Student: Which surface of the target does this nanobody cover?

Tutor: A mostly helical face of a DUF6455 domain-containing protein from Rhodobacterales. Aromatic and methionine side chains lie exposed there, among polar residues and flanking loops.

Student: Here is the target: MPIDFSVRPLGDPMHHFWLAQSMAKATGVDLVGAMQGGRIAQQDWADMITHCRGCAWAEGCAHWLDAQESGMADVPSDCVNAAVFTGLKT

And the starting nanobody: QVQLVESGGGSVQAGGSLRLSCAASGSISSIIAAGWYRQAPGKQRELVAAINSVGMTEYADFVKGRFTISRDNAKNTVYLQMNSLKPEDTAVYYCKALLDEDPTIASYSDYWGQGTQVTVSS

Predicted complex (target, then binder):
Amino acid sequence: MPIDFSVRPLGDPMHHFWLAQSMAKATGVDLVGAMQGGRIAQQDWADMITHCRGCAWAEGCAHWLDAQESGMADVPSDCVNAAVFTGLKT
Amino acid sequence: QVQLVESGGGSVQAGGSLRLSCAASGSISSIIAAGWYRQAPGKQRELVAAINSVGMTEYADFVKGRFTISRDNAKNTVYLQMNSLKPEDTAVYYCKALLDEDPTIASYSDYWGQGTQVTVSS
Repeated sequence: MPIDFSVRPLGDPMHHFWLAQSMAKATGVDLVGAMQGGRIAQQDWADMITHCRGCAWAEGCAHWLDAQESGMADVPSDCVNAAVFTGLKT
Repeated sequence: QVQLVESGGGSVQAGGSLRLSCAASGSISSIIAAGWYRQAPGKQRELVAAINSVGMTEYADFVKGRFTISRDNAKNTVYLQMNSLKPEDTAVYYCKALLDEDPTIASYSDYWGQGTQVTVSS
């Protein structure tokens, strides 16, 4: 039987808070500073989390993060928020 | 060992208000994110509200502006102000927190509170 990939329920918001903030830590992105400085406002955060909750790579992301040390990785292209994180590193 | 201690639950009439508190104790540096969940009998645990370390939030759709999550960083405490309560808000409310316990690894630790009962009578 073929697997239907057309619909994916949104993940739990706190799990995706965890994924997004761990991604920033793993890649050396100062997400807290960006939020405090206004580069990431409330709507930007809400959009990031909504995108992360719909990410098909969420389970892979969690596994990849388990292997990371703080600040040592480049932003993975599989992350649906990769453009945001890459932009913050400038 | 970190413990999350919830308080502020109880019984109120429909239309009333309650303020839940979740205080972190033990050897912690900071809460980087926290949230409130609820579970009614026979239902799955569901997110109510979440807040990150700088005050950015997410709310479940059913909240519809009735609840407000906030935090006091100096006290390591997270609050849920619940207004305009309805009988369908009756549930056990749980606090969850993410902590930065090891700055050398990418991941955060997560912890749950024991739950506090909220009962709303019509």

How should I read the comparisons?

Tutor: All structures are computer models, and the effects on binding are predicted from them, not measured. Each variant is compared with the baseline, the best design so far. Swaps are always in the binder, and numbering runs sequentially along each chain, not by an antibody scheme.

Student: What do I32S and N52M do?

Tutor: I32 in CDR1 grazes target Q21, while N52 in CDR2 rests on target F17 and W45. The variant ranks worse. M52 keeps those partners and adds Q21, but the binder shifts and its framework Y37 loses a hydrogen bond to target D12. Either swap could be responsible.

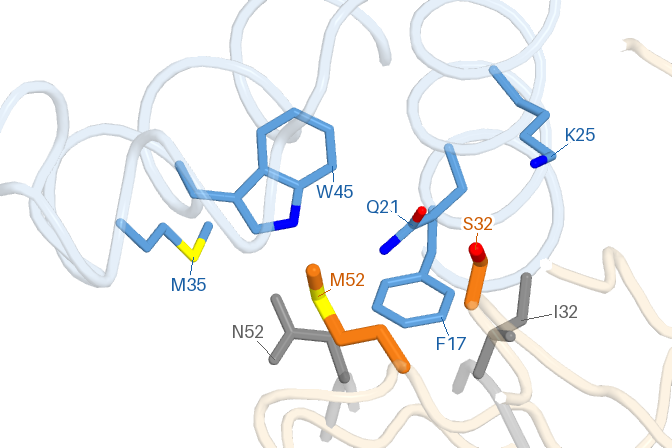
I32S and N52M near target F17, Q21 and W45, with old side chains gray, new ones orange and target residues blue. In every panel, a dashed line is a polar contact in that particular model; the description keeps to bonds found in a majority of the models.

Student: How about A33I with A50E?

Tutor: A33 in CDR1 touches target F17, and A50 in CDR2 touches both M14 and F17. Predicted binding is far weaker, and no reliable complex emerges. These alanines probably leave little room for bulk or charge against a hydrophobic patch.

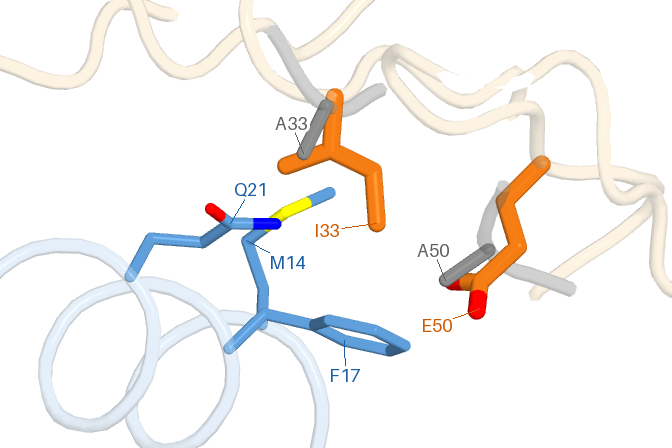
A33I and A50E beside target M14, F17 and Q21.

Student: And I105L alone?

Tutor: I105 in CDR3 hydrogen-bonds to target K25 through its backbone. The ranking is essentially unchanged, so the baseline stays. Leucine makes the same bond, as expected for a main-chain contact.

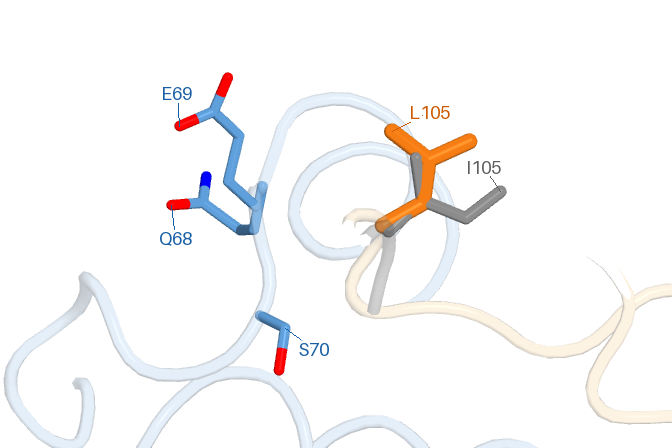
I105L near target Q68, E69 and S70.

Student: What happens with L98V and S107D?

Tutor: Both are in CDR3, where L98 lies against target M14 and W18, and S107 also meets W18. The pair is predicted to be very harmful, leaving the binder's placement uncertain. Valine may fall short of the patch, or aspartate may be costly to bury beside tryptophan.

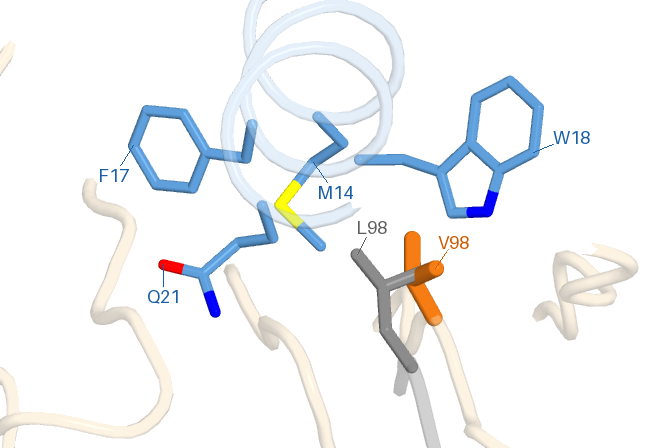
L98V with target M14, F17, W18 and Q21.

Student: What about I32K with A33S?

Tutor: I32 only skims target Q21, and A33 sits on F17. This ranks worse. In a shifted arrangement, K32 reaches target W18, and S33 leaves F17 to hydrogen-bond with the M14 backbone. The new bond may not repay the packing lost, which includes that of binder A50 against M14.

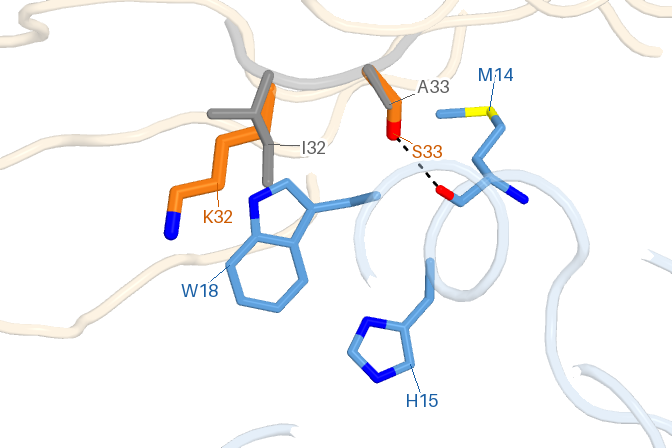
I32K and A33S near target M14, H15 and W18, with the old binder overlaid on the new pose.

Student: Suppose the swaps are E58L and Y108E?

Tutor: E58 in CDR2 contacts target F17 and I49. Y108 in CDR3 lies across target Q21, S22 and K25, with its backbone bonded to W18. Predicted binding is weaker. The binder moves, L58 meets target P13 and F17, and E108 finds no lasting partner. Losing the tyrosine's broad contact plausibly contributes.

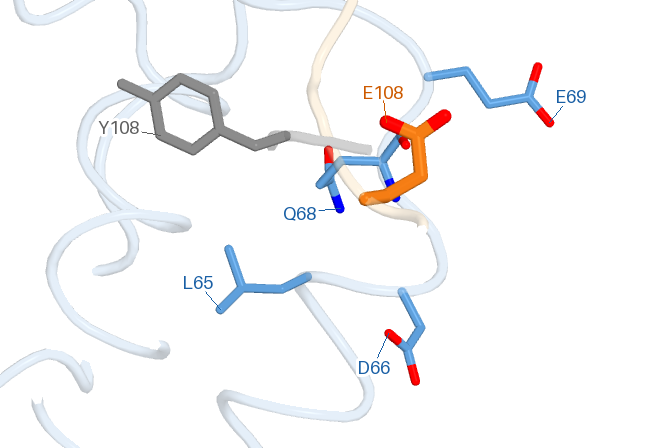
Y108E with target L65, D66, Q68 and E69, the old binder overlaid on the new pose.

Student: How does D102W fare?

Tutor: D102 in CDR3 makes a backbone hydrogen bond to target K25. The variant ranks far worse and has no trustworthy bound structure. That contact alone doesn't explain it, though aspartate may help shape the loop.

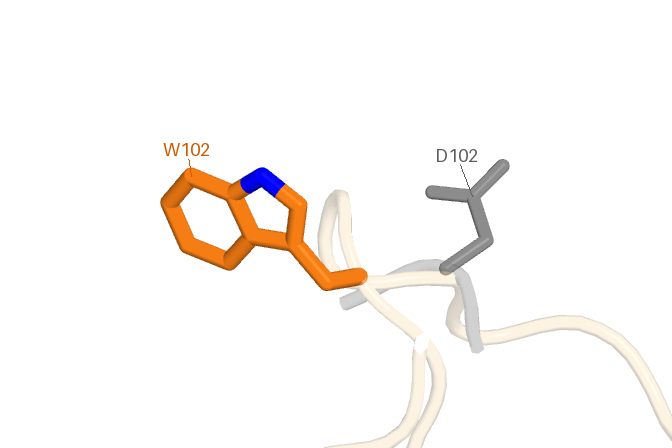
D102W overlaid on the earlier design's pose, with no target residue close enough to draw.

Student: And T57P together with Y108M?

Tutor: The backbone of T57 in CDR2 bonds to target Q42, and Y108 spans target W18, Q21, S22 and K25. These swaps are predicted to be harmful. P57 makes no stable contact, and M108 retains only Q21 and K25. Proline lacks a backbone NH and methionine lacks a flat ring, so either could matter.

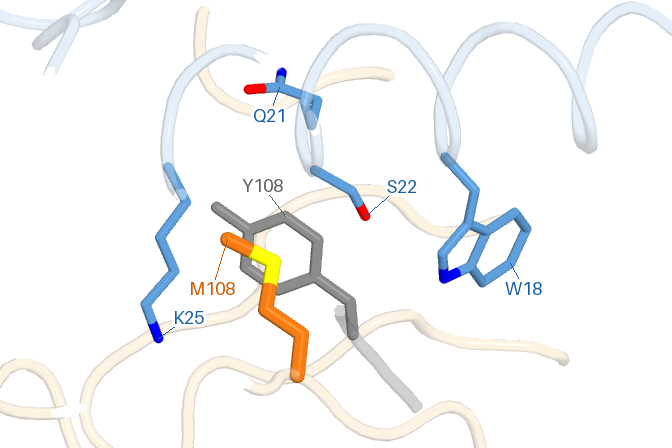
Y108M against target W18, Q21, S22 and K25.

Student: What if Y108W comes with L98N?

Tutor: That replaces the same tyrosine and the leucine covering target M14 and W18. Predicted binding is much weaker, with no dependable fit to inspect. Polar asparagine probably suits that greasy patch poorly, but the larger ring could also interfere.

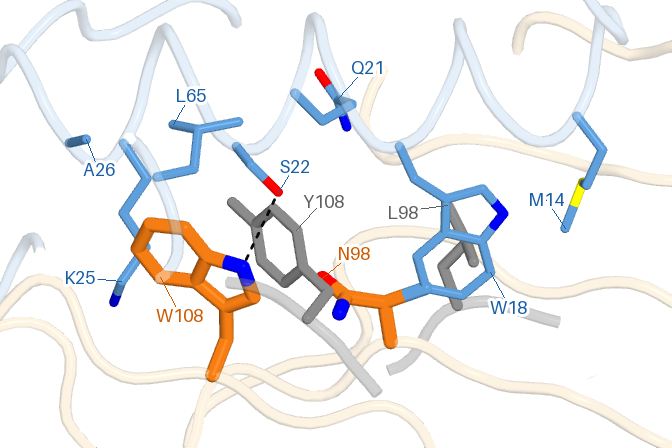
L98N and Y108W near target M14, W18, Q21 and K25.

Student: What comes of M56I and E58K?

Tutor: In CDR2, M56 nestles among target M35, A41, Q42 and W45, while E58 touches F17 and I49. The result ranks far worse, and the binder cannot be placed with confidence. Isoleucine's branch near the backbone may fit badly, or lysine may be repelled by nearby target R53.

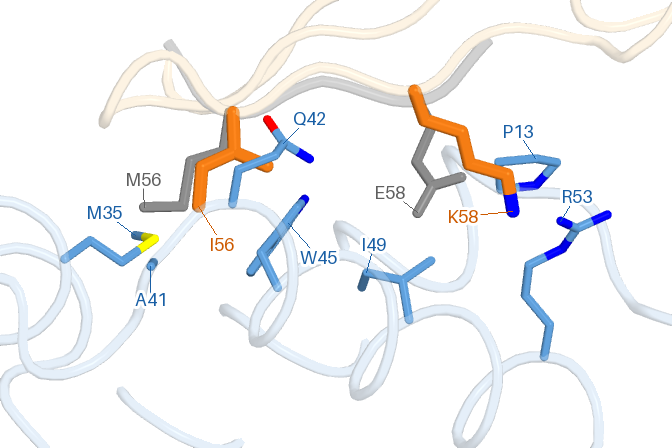
M56I and E58K overlaid on the earlier design's pose, near target M35, W45, I49 and R53.

Student: How about I105S and S107T?

Tutor: I105 holds target K25 by its backbone, and S107 leans on target W18. Predicted binding is stronger, so both swaps enter the baseline. S105 preserves the backbone bond, T107 touches target L65 as well as W18, and binder A33 gains target M14. Threonine's extra methyl may fill a small gap, although its effect isn't isolated.

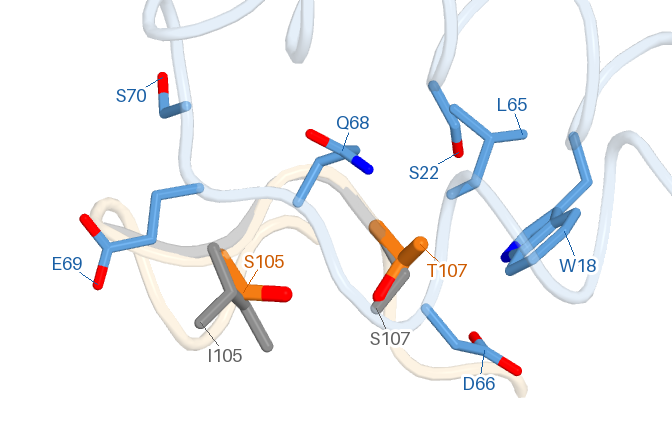
I105S and S107T near target W18, L65, Q68 and S70.

Student: What do A34V and G55L do to that baseline?

Tutor: A34 in CDR1 hardly reaches target M14, and G55 in CDR2 just brushes target Q42. They are predicted to be very harmful swaps as a pair. Neither larger side chain gains a firm contact, and binder A33 comes off target M14 and F17. The small originals may support the loops' shapes.

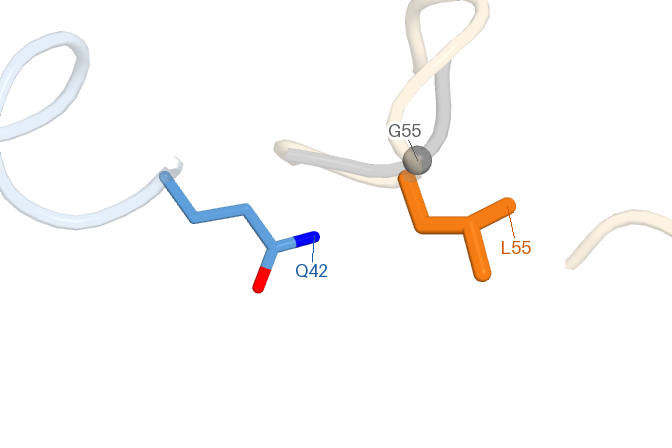
G55L beside target Q42.

Student: And A33W with Y108F?

Tutor: A33 now sits on target M14 and F17, and Y108 covers W18, Q21, S22 and K25. This variant ranks far worse. Both replacements keep most or all of those partners, but binder Y37 loses target D12, and binder N52 loses target W45. Tryptophan may wedge the surfaces apart, though the missing tyrosine hydroxyl could matter too.

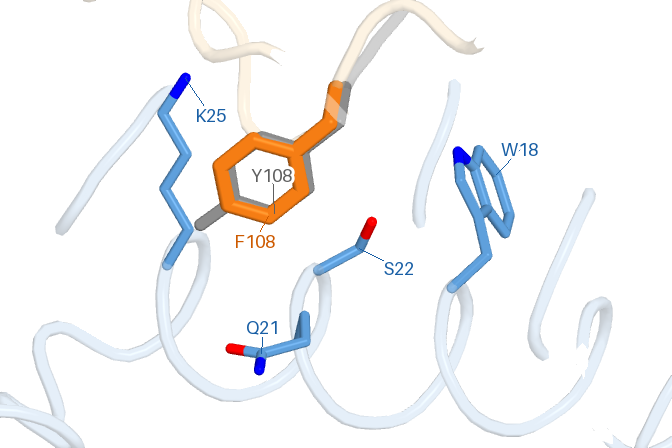
Y108F against target W18, Q21, S22 and K25.

Student: What about A34N and D100V?

Tutor: A34 is at the fringe of target M14, while D100 in CDR3 forms a salt bridge with target K25. Predicted binding is far weaker, without a convincing docked arrangement. Valine cannot pair with lysine's charge, a likely cost, and asparagine might separately disturb the binder's own packing.

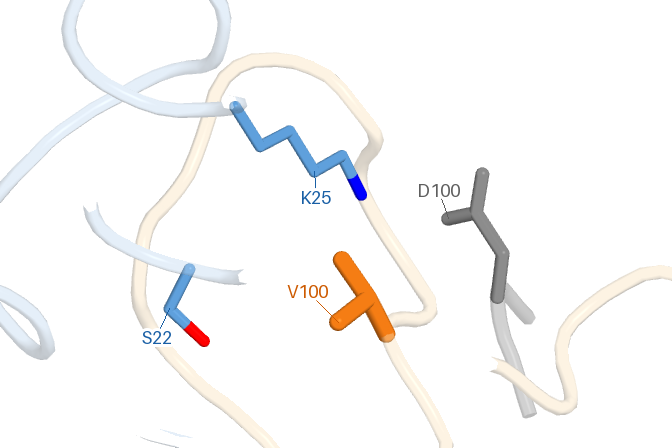
D100V overlaid on the earlier design's pose, near target S22 and K25.

Student: How do V54L and M56L compare?

Tutor: V54 in CDR2 touches target M35 and Q36, and M56 meets M35, A41, Q42 and W45. The variant ranks better and becomes the baseline. L54 now contacts target L31, V32 and W45, with a backbone bond to Q42, while L56 lies against F17, W45, A46 and I49. Binder T57 gives up its Q42 bond, but binder E58 gains a salt bridge to target R53. Together the leucines seem to fit the hydrophobic surface around W45 more fully.

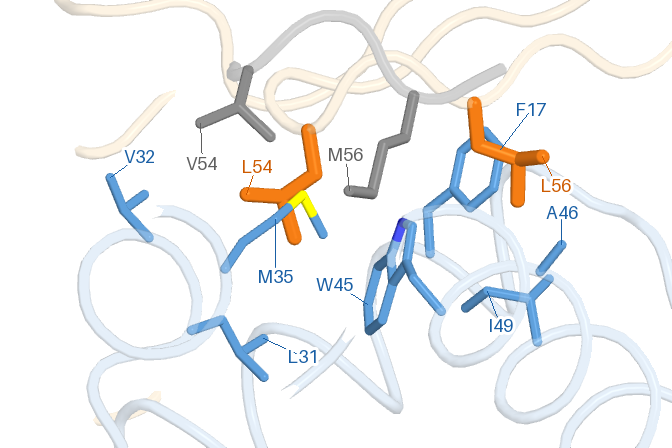
V54L and M56L among target F17, L31, V32, W45 and I49.

Student: What happens with I32L and T107H?

Tutor: In this baseline I32 rests on target Q21, and T107 bridges target W18 and L65. Predicted binding is much weaker. L32 scarcely reaches Q21, H107 trades its partners for target D66 and a bond to the Q68 backbone, and binder Y37 loses target D12. Histidine may be too large for threonine's niche, though I32L could share the blame.

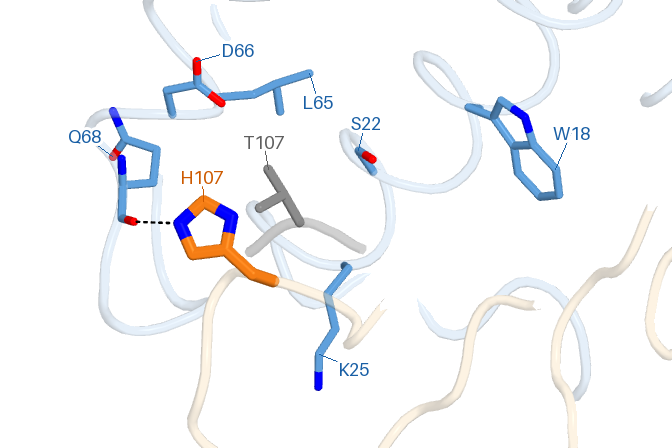
T107H near target W18, L65, D66 and Q68.

Student: And T107N by itself?

Tutor: Again the threonine starts against target W18 and L65. The swap is predicted to be harmful. N107 keeps W18 and hydrogen-bonds to target D66 but loses L65, and binder Y108 loses its backbone bond to W18. Compact packing appears more valuable here than an added polar contact.

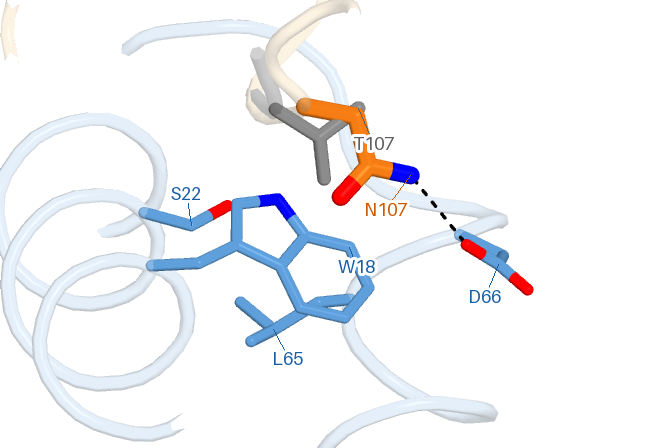
T107N with target W18, S22, L65 and D66.

Student: What does N52D do?

Tutor: N52 lies against target F17 and W45 and, in this baseline, hydrogen-bonds to Q21. Predicted binding is stronger, and the swap is kept. D52 retains F17 and the Q21 bond and now hydrogen-bonds to W45. Binder A50, L54 and Y108 also gain packing against target F17, M35 and W18, respectively. Aspartate has nearly the same shape as asparagine, but both its oxygens accept hydrogen bonds, which probably suits the glutamine amide and tryptophan NH.

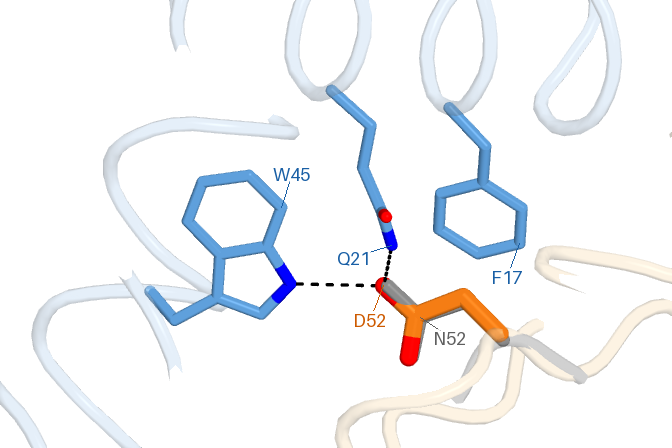
N52D beside target F17, Q21 and W45.

Student: Which design comes out best overall?

Tutor: The one carrying N52D, V54L, M56L, I105S and S107T. It ranks far better than the start, and its interface is predicted with confidence.

Its sequence is: QVQLVESGGGSVQAGGSLRLSCAASGSISSIIAAGWYRQAPGKQRELVAAIDSLGLTEYADFVKGRFTISRDNAKNTVYLQMNSLKPEDTAVYYCKALLDEDPTSATYSDYWGQGTQVTVSS

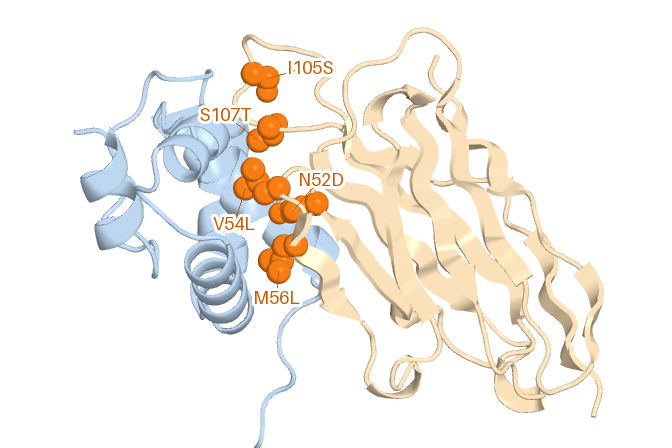
The whole final complex, with the target pale blue, the binder pale orange and side chains that differ from the start as orange spheres.

Student: So what does this target want from a binder?

Tutor: The predictions favor closely fitted, mostly nonpolar side chains over target M14, F17, W18 and W45. In the binder, that means small alanines at 33 and 50, leucines at 54, 56 and 98, and a compact threonine at 107 reaching target L65. Tyrosine at 108 covers the neighboring stretch of helix.

Around that core they favor matched polar partners: binder D52 with target Q21 and W45, binder Y37 with D12, binder E58 with R53, and binder D100 with K25. CDR3 also bonds through its backbone to target K25, Q68 and S70. Position 105 tolerates different side chains, but tryptophan at 102 shows that a backbone contact doesn't make a position free to change.

They argue against bulk at binder 33, 34, 50 and 55, shorter or polar residues at 98, and removing the acids at 58 and 100, although those warnings come from paired swaps. They also discourage giving up snug packing for an extra hydrogen bond, as asparagine does at 107.